Mutational changes at the interface of an antibody Fv designed against NIF3

The starting design was a 233-residue antibody Fv modelled against NGG1p interacting factor NIF3 from Candidatus Gottesmanbacteria, where it sat over the beginning of a helix and the neighbouring loops. All structures and outcomes described here were predicted by computation, and none was measured.

Target sequence: MYKFFVFCPRDEKIVEQIIHTASQAGAGTVGKYTHCAFITEGHGTWYPLPGAEPTIGKVRELSKEEEVRIEMECPKEKMQKVFEAVRKVHPYDKISIDAFSIERFE

Starting design: VH: EVQLVQSGAEVKKPGESLRISCKGSGYDFTSYYMEWVRQMPGKGLEWMGDIMTRNSYPNYSPSFQGHVTISADKSISTAYLQWSSLKASDTAMYYCARDNYEHGGAFDYWGQGTLVTVSS VL: DIVMTQTPLSLPVTPGEPASISCKSSQSLFSFIYNDNLLTWYLQKPGQSPQLLIYWASERFSGVPDRFSGSGSGTDFTLKISRVEAEDVGVYYCQNHRGIIYTFGQGTKLEIK

Residues were numbered sequentially along each chain, with binder residues marked VH or VL. Target Lys13 formed salt bridges with VH Glu35, Asp50 and Asp99 and lay against VH Tyr33 and VL Tyr102. Beside it, target Glu12 paired with VL Arg98 and hydrogen-bonded to VL Ser31 and the backbone of VL Gly99. CDR-L1 also reached target Arg10 and Asp11, while CDR-H2 covered target Thr55 and Lys88 to Pro91. Each round was compared with the baseline, the best design up to that point.

Round 1 changed VL Ser31 to Lys and VL Leu38 to Ser. The serine had hydrogen-bonded to target Glu12, and the leucine had rested against it. For this variant, binding was expected to be far weaker than the baseline's. No reliable pose emerged, and the pair was dropped. Disturbing the surroundings of the glutamate may have cost more than a nearby positive charge could repay.

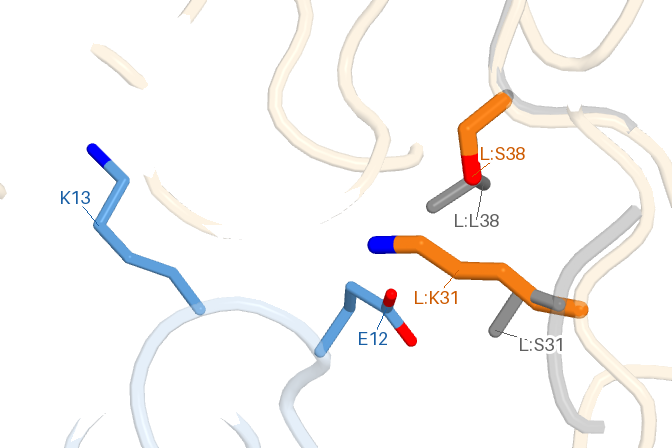
VL Ser31 to Lys and VL Leu38 to Ser, laid onto the earlier pose near target Glu12 and Lys13, with old side chains gray, new ones orange and target residues blue. Here and below, any dashes link polar atoms that lie close in one sampled model; the text counts only contacts that most of the models share.

Round 2 changed VL Tyr102 to Trp, replacing a CDR-L3 residue that both lay against target Lys13 and hydrogen-bonded to it. Relative to the baseline, the mutation made the predicted interaction weaker, and it was not kept. Tryptophan still touched the lysine but made no hydrogen bond, while VL Ile100 gained contact with target His20. The bulkier ring, lacking a hydroxyl, probably suited the space beside the lysine less well.

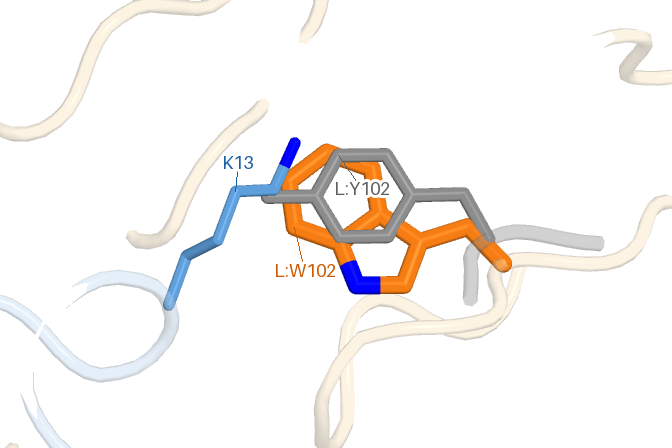
VL Tyr102 to Trp, with target Lys13.

Round 3 combined VL Ile33 to Phe with VL Ile100 to Val. The former isoleucine had touched target Arg10, Val15 and Ile39, with a backbone hydrogen bond to the arginine, and the latter had lain along target Lys13, Glu16 and Gln17. With both mutations in place, the binder was predicted to underperform the baseline by a wide margin. It could not be placed with confidence and was discarded. Crowding by the rigid ring or reduced packing by the shorter valine could have been responsible.

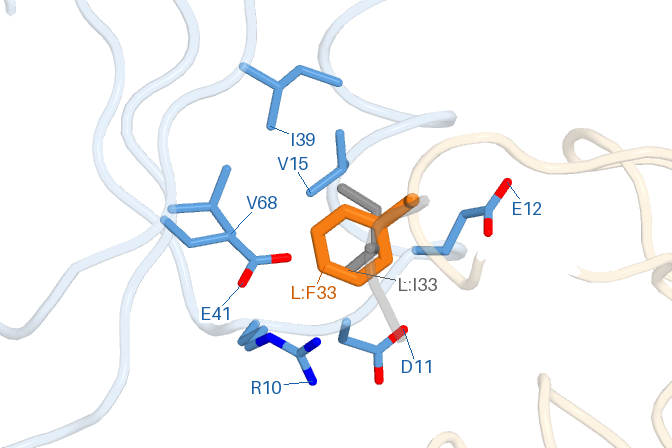
VL Ile33 to Phe, with target residues including Arg10, Val15 and Ile39.

Round 4 changed VH Tyr33 to Glu and VL Ile100 to Ser. Both original residues had flanked target Lys13, and the isoleucine had also met target Glu16 and Gln17. Relative to the baseline, the pair greatly weakened the modelled association and was rejected. There was no dependable pose to inspect, but exchanging large side chains for smaller polar ones plausibly removed the nonpolar surface that the target helix had rested on.

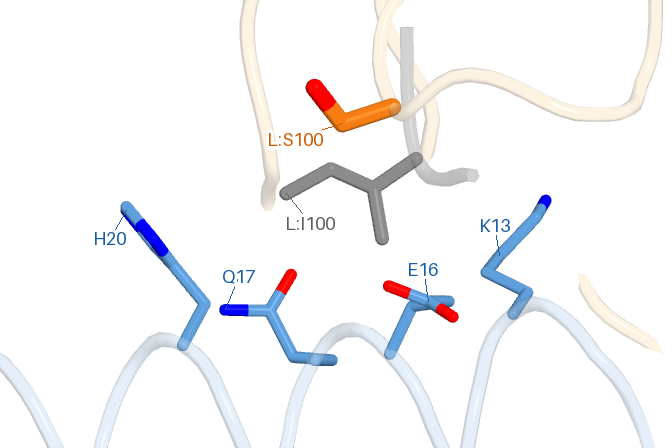
VL Ile100 to Ser, laid onto the earlier pose near target Lys13, Glu16, Gln17 and His20.

Round 5 changed VH Pro58 to Ala, at a CDR-H2 position without persistent target contact. Once it was introduced, the computed interaction remained about the same, and the baseline stood. Alanine also stayed clear of the target, although VL Arg98 added packing against target Glu12. The loop apparently did not depend on the rigidity of proline.

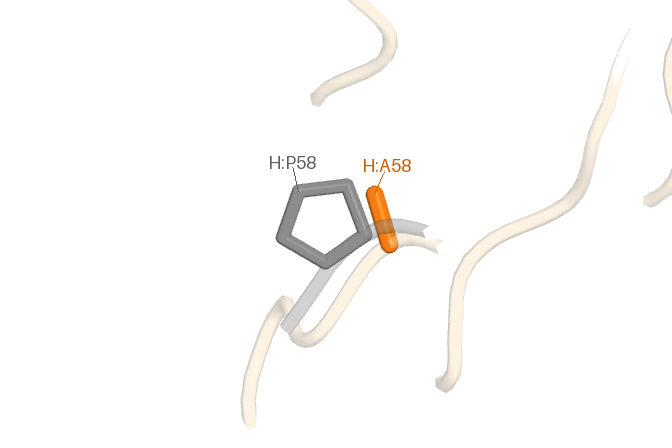
VH Pro58 to Ala, with no target residue close enough to be drawn.

Round 6 changed VH Tyr33 to Trp, enlarging the CDR-H1 ring that lay against target Lys13. For this variant, binding was expected to be on par with the baseline's, so tyrosine stayed. Tryptophan hydrogen-bonded to target Asp11 and touched target Lys13, Ile14 and Gln17. The site evidently had room for a larger aromatic group, but the added contacts brought no clear benefit.

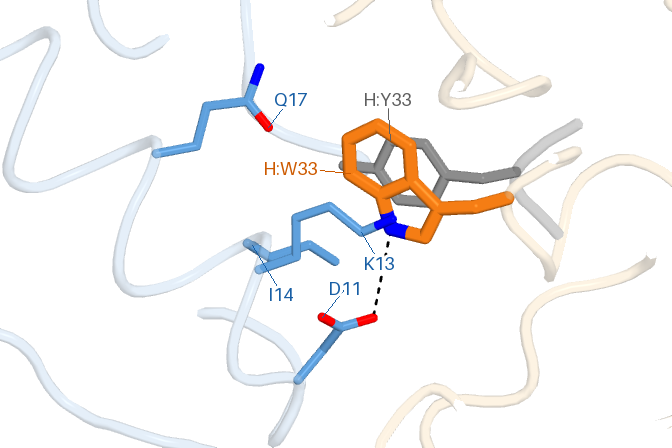
VH Tyr33 to Trp, with target Asp11, Lys13, Ile14 and Gln17.

Round 7 changed VH Tyr101 to Ser in CDR-H3, where the tyrosine had only grazed target Asp11. Relative to the baseline, the mutation made the predicted interaction stronger, and it was carried forward. Serine likewise just brushed the aspartate, and VL Ile100 gained contact with target His20. These contacts did not readily explain the gain, though removing a large, little-used ring may have let the loops settle better.

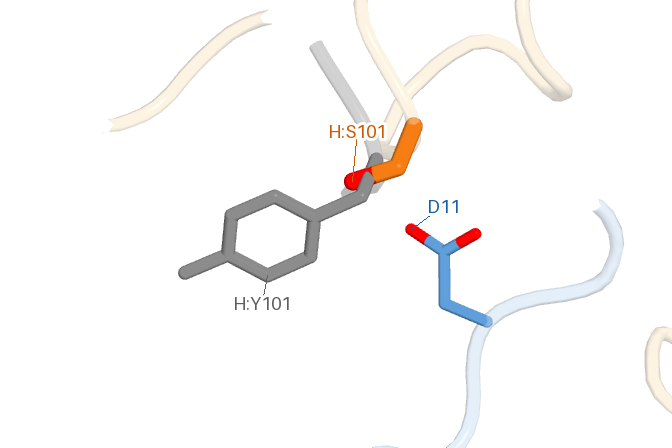
VH Tyr101 to Ser, with target Asp11.

Round 8 changed VL Ile33 to Thr. In the new baseline, the isoleucine touched target Arg10, Asp11, Glu12 and Val15, and its backbone hydrogen-bonded to the arginine. With threonine in place, the binder roughly matched the baseline in the prediction, and the mutation was not adopted. Threonine lost target Val15, kept the other contacts and added a hydrogen bond to target Glu12, while VH Met52 reached target Ile14. The polar gain may have offset the nonpolar loss.

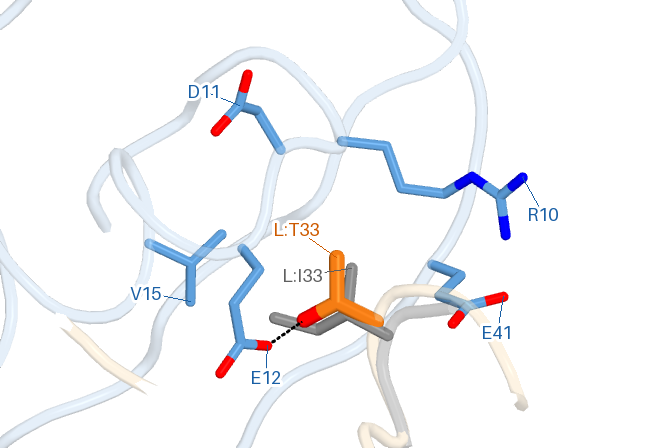
VL Ile33 to Thr, with target Arg10, Asp11, Glu12, Val15 and Glu41.

Round 9 paired VL Phe32 to Leu with VL Leu38 to Trp. The phenylalanine had made marginal contact with target Glu41, and the leucine had sat against target Glu12. Relative to the baseline, the mutations sharply weakened the computed association, and neither was retained. No trustworthy pose was obtained. Tryptophan may have crowded target Glu12, although the loss of the phenylalanine could also have unsettled CDR-L1.

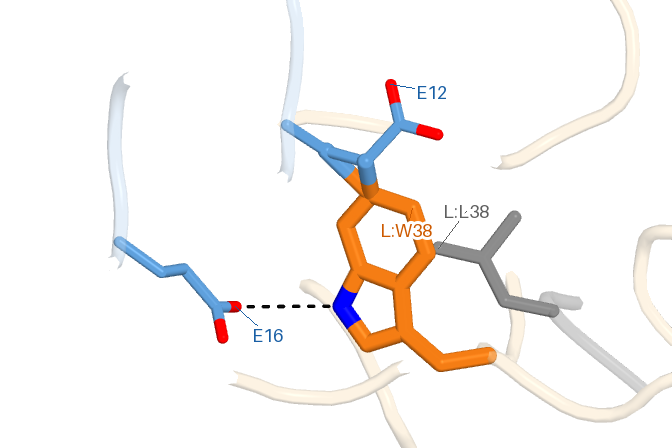
VL Leu38 to Trp, with target Glu12 and Glu16.

Round 10 changed VH Tyr57 to Ile, removing a CDR-H2 ring that lay across target Lys88 and Val89. Once it was introduced, the predicted interaction weakened, and tyrosine was kept. Isoleucine only skimmed target Lys88 and His90, and VH Asn55 lost its hydrogen bond to the backbone of target Lys88. A short, branched side chain probably could not span the surface that the ring had covered.

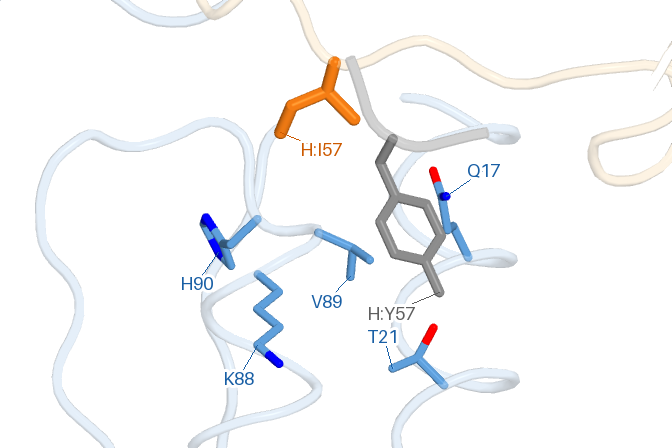
VH Tyr57 to Ile, with target residues including Lys88, Val89 and His90.

Round 11 combined VH Tyr33 to Phe with VL Ile33 to Leu. The tyrosine had contacted target Lys13, and the isoleucine target Arg10 to Glu12 and Val15. For this variant, binding was expected to be stronger than the baseline's, and it became the new baseline. Phenylalanine touched target Lys13, Ile14 and Gln17, while leucine kept the backbone bond to target Arg10 and exchanged target Val15 for Glu41. VH Asn55 gained a hydrogen bond to the backbone of target Val89, and VL Gly99 lost its bond to target Glu12. A better nonpolar fit was a plausible cause, but neither mutation could be credited alone.

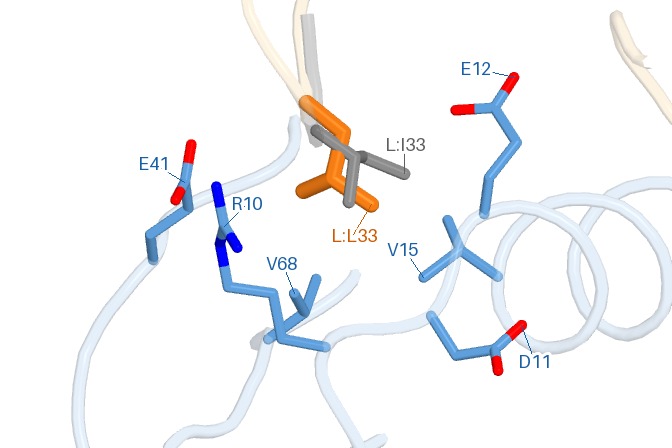
VL Ile33 to Leu, with target residues including Arg10, Asp11, Glu12, Val15 and Glu41.

Round 12 changed VH Phe33 to Leu and VH Asn59 to Trp. The phenylalanine had covered target Lys13, Ile14 and Gln17, whereas the asparagine had scarcely reached that glutamine. With both in place, the binder was predicted to underperform the baseline, and the pair was set aside. Leucine retained only target Lys13, and tryptophan lay against target Gln17 and His20. New contacts joined VH Ser101 to target Asp11, VL Tyr34 to target Arg10 and the VL Ile100 backbone to target Lys13, but VH Glu35 and Asp99 lost their salt bridges to that lysine. Losing the aromatic wall beside the lysine may have mattered, although an effect of the tryptophan could not be excluded.

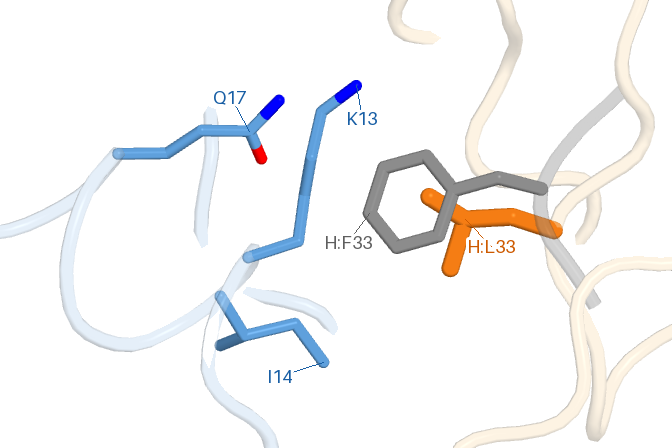
VH Phe33 to Leu, with target Lys13, Ile14 and Gln17.

Round 13 changed VH Gly105 to His, at a CDR-H3 position that had made no lasting contact with the target. Relative to the baseline, the mutation made the modelled interaction stronger, and it was adopted. Histidine hydrogen-bonded to target Asp11 and packed against it and target Lys13. VL Gly99 regained its bond to target Glu12, while VL Leu38 lost contact with that residue and VH Phe33 with target Gln17. The imidazole probably filled unused space while giving the aspartate a polar partner.

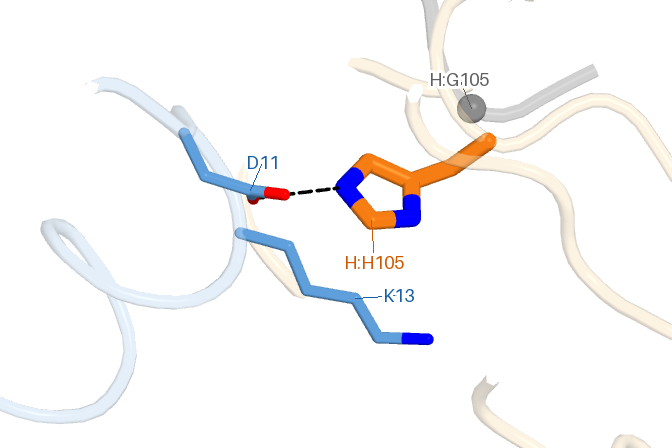
VH Gly105 to His, with target Asp11 and Lys13.

Round 14 changed VL Asn35 to Arg in CDR-L1, where the asparagine had not steadily engaged the target. Relative to the baseline, this did not appreciably alter the predicted association, and it was not kept. Arginine formed a salt bridge with target Glu41 but also approached target Arg10, so attraction and repulsion may have cancelled.

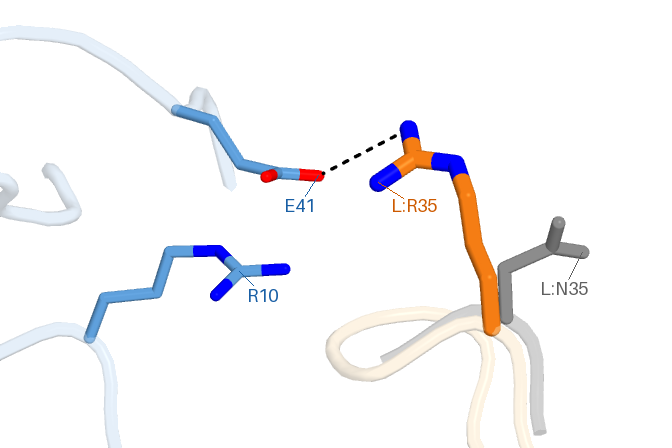
VL Asn35 to Arg, with target Arg10 and Glu41.

Round 15 changed VL Asp36 to Asn, neutralising a CDR-L1 residue with no regular target partner. Once it was introduced, the computed interaction persisted essentially unaltered, and the baseline stood. Asparagine found no partner either, suggesting that this charge mattered little to the interface.

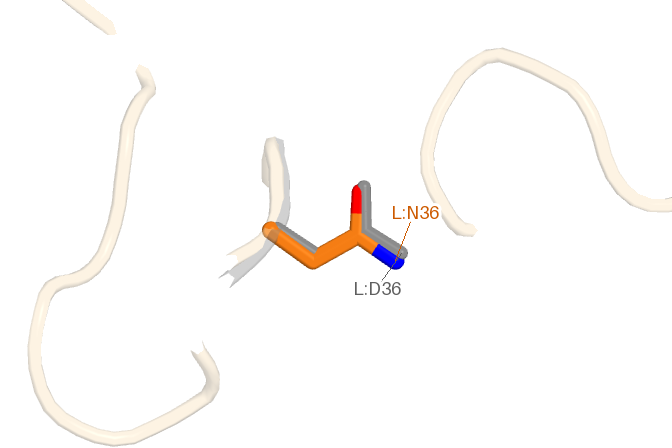
VL Asp36 to Asn, with no target residue near enough to be shown.

Round 16 changed VH Asp99 to Asn, removing a CDR-H3 charge that had paired with target Lys13. For this variant, binding was expected to be about level with the baseline's, and aspartate was retained. Asparagine hardly touched the lysine, VH Glu35 lost its salt bridge too, and VH His105 let go of target Asp11, while the VL Ile100 backbone gained a hydrogen bond to the lysine. The contacts did not explain why such losses cost so little, though the remaining salt bridge from VH Asp50 may have sufficed.

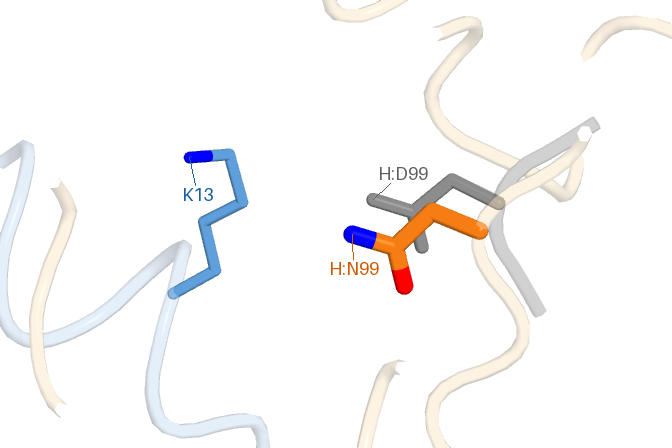
VH Asp99 to Asn, with target Lys13.

Round 17 combined VH Arg54 to Asn with VH Tyr57 to Leu. The arginine had rested on target Thr55, and the tyrosine on target Lys88 and Val89. Relative to the baseline, the pair made the predicted interaction weaker and was dropped. Asparagine hydrogen-bonded to the backbone of target Pro91, and leucine kept only target Val89. VH Phe33 lost target Ile14, and VH Asn55 lost its bond to the backbone of target Val89. As in round 10, removal of the ring was a likely contributor, although it was not isolated here.

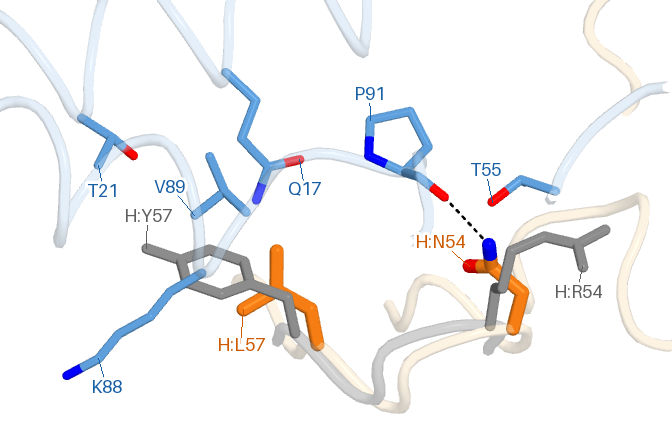
VH Tyr57 to Leu and VH Arg54 to Asn, with target residues including Thr55, Lys88, Val89 and Pro91.

Round 18 changed VH Asp28 to Thr, at a CDR-H1 position lacking stable target contact. With threonine in place, the binder was predicted to roughly match the baseline, which was retained. Threonine also stayed off the target, which probably accounted for the lack of effect.

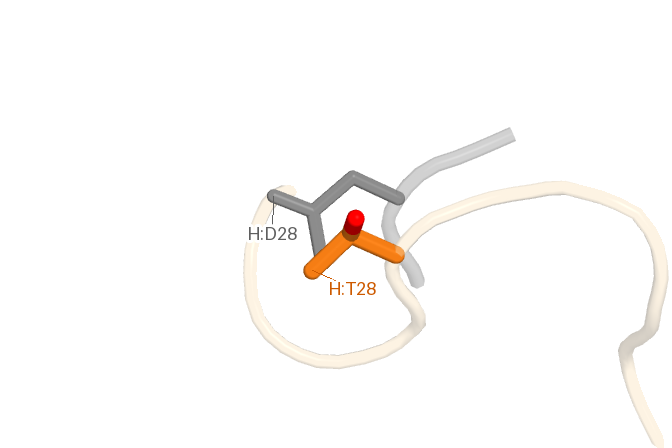
VH Asp28 to Thr, with no target residue close enough to appear.

The best design overall was the baseline established in round 13. It carried VH Tyr33 to Phe, VH Tyr101 to Ser, VH Gly105 to His and VL Ile33 to Leu. Its interface was modelled with confidence, and it was predicted to bind far better than the starting design.

Final design: VH: EVQLVQSGAEVKKPGESLRISCKGSGYDFTSYFMEWVRQMPGKGLEWMGDIMTRNSYPNYSPSFQGHVTISADKSISTAYLQWSSLKASDTAMYYCARDNSEHGHAFDYWGQGTLVTVSS VL: DIVMTQTPLSLPVTPGEPASISCKSSQSLFSFLYNDNLLTWYLQKPGQSPQLLIYWASERFSGVPDRFSGSGSGTDFTLKISRVEAEDVGVYYCQNHRGIIYTFGQGTKLEIK

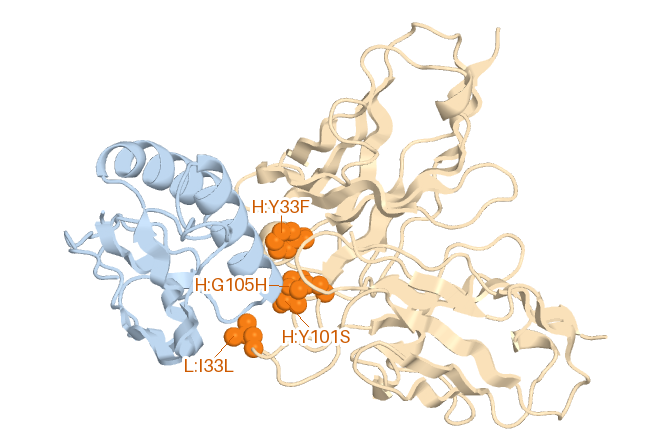
The whole final complex, with the target pale blue, the binder pale orange and side chains that differ from the start as orange spheres.

Taken together, the predictions favored a binder that enclosed target Arg10 to Lys13 with matching charges and closely fitted side chains. Around target Lys13, this meant acidic residues at VH 35, 50 and 99, of which the last could be neutralised at little cost, together with an aromatic ring at VH 33 and tyrosine in preference to tryptophan at VL 102. Target Glu12 was met by VL Ser31, Tyr34 and Arg98. In CDR-H3, the predictions preferred a small serine at VH 101 and a histidine at VH 105 within reach of target Asp11. Leucine at VL 33, isoleucine at VL 100 along the target helix and tyrosine at VH 57 over target Lys88 and Val89 completed the favored surface.

The predictions disfavored variants with aliphatic replacements for the rings at VH 33 or VH 57. The largest predicted losses came from paired mutations that included shrinking VL Ile100 or markedly resizing VL Leu38, although neither position was tested alone. Mutations away from the contact surface offered no predicted gain, nor did a new salt bridge placed beside a like charge.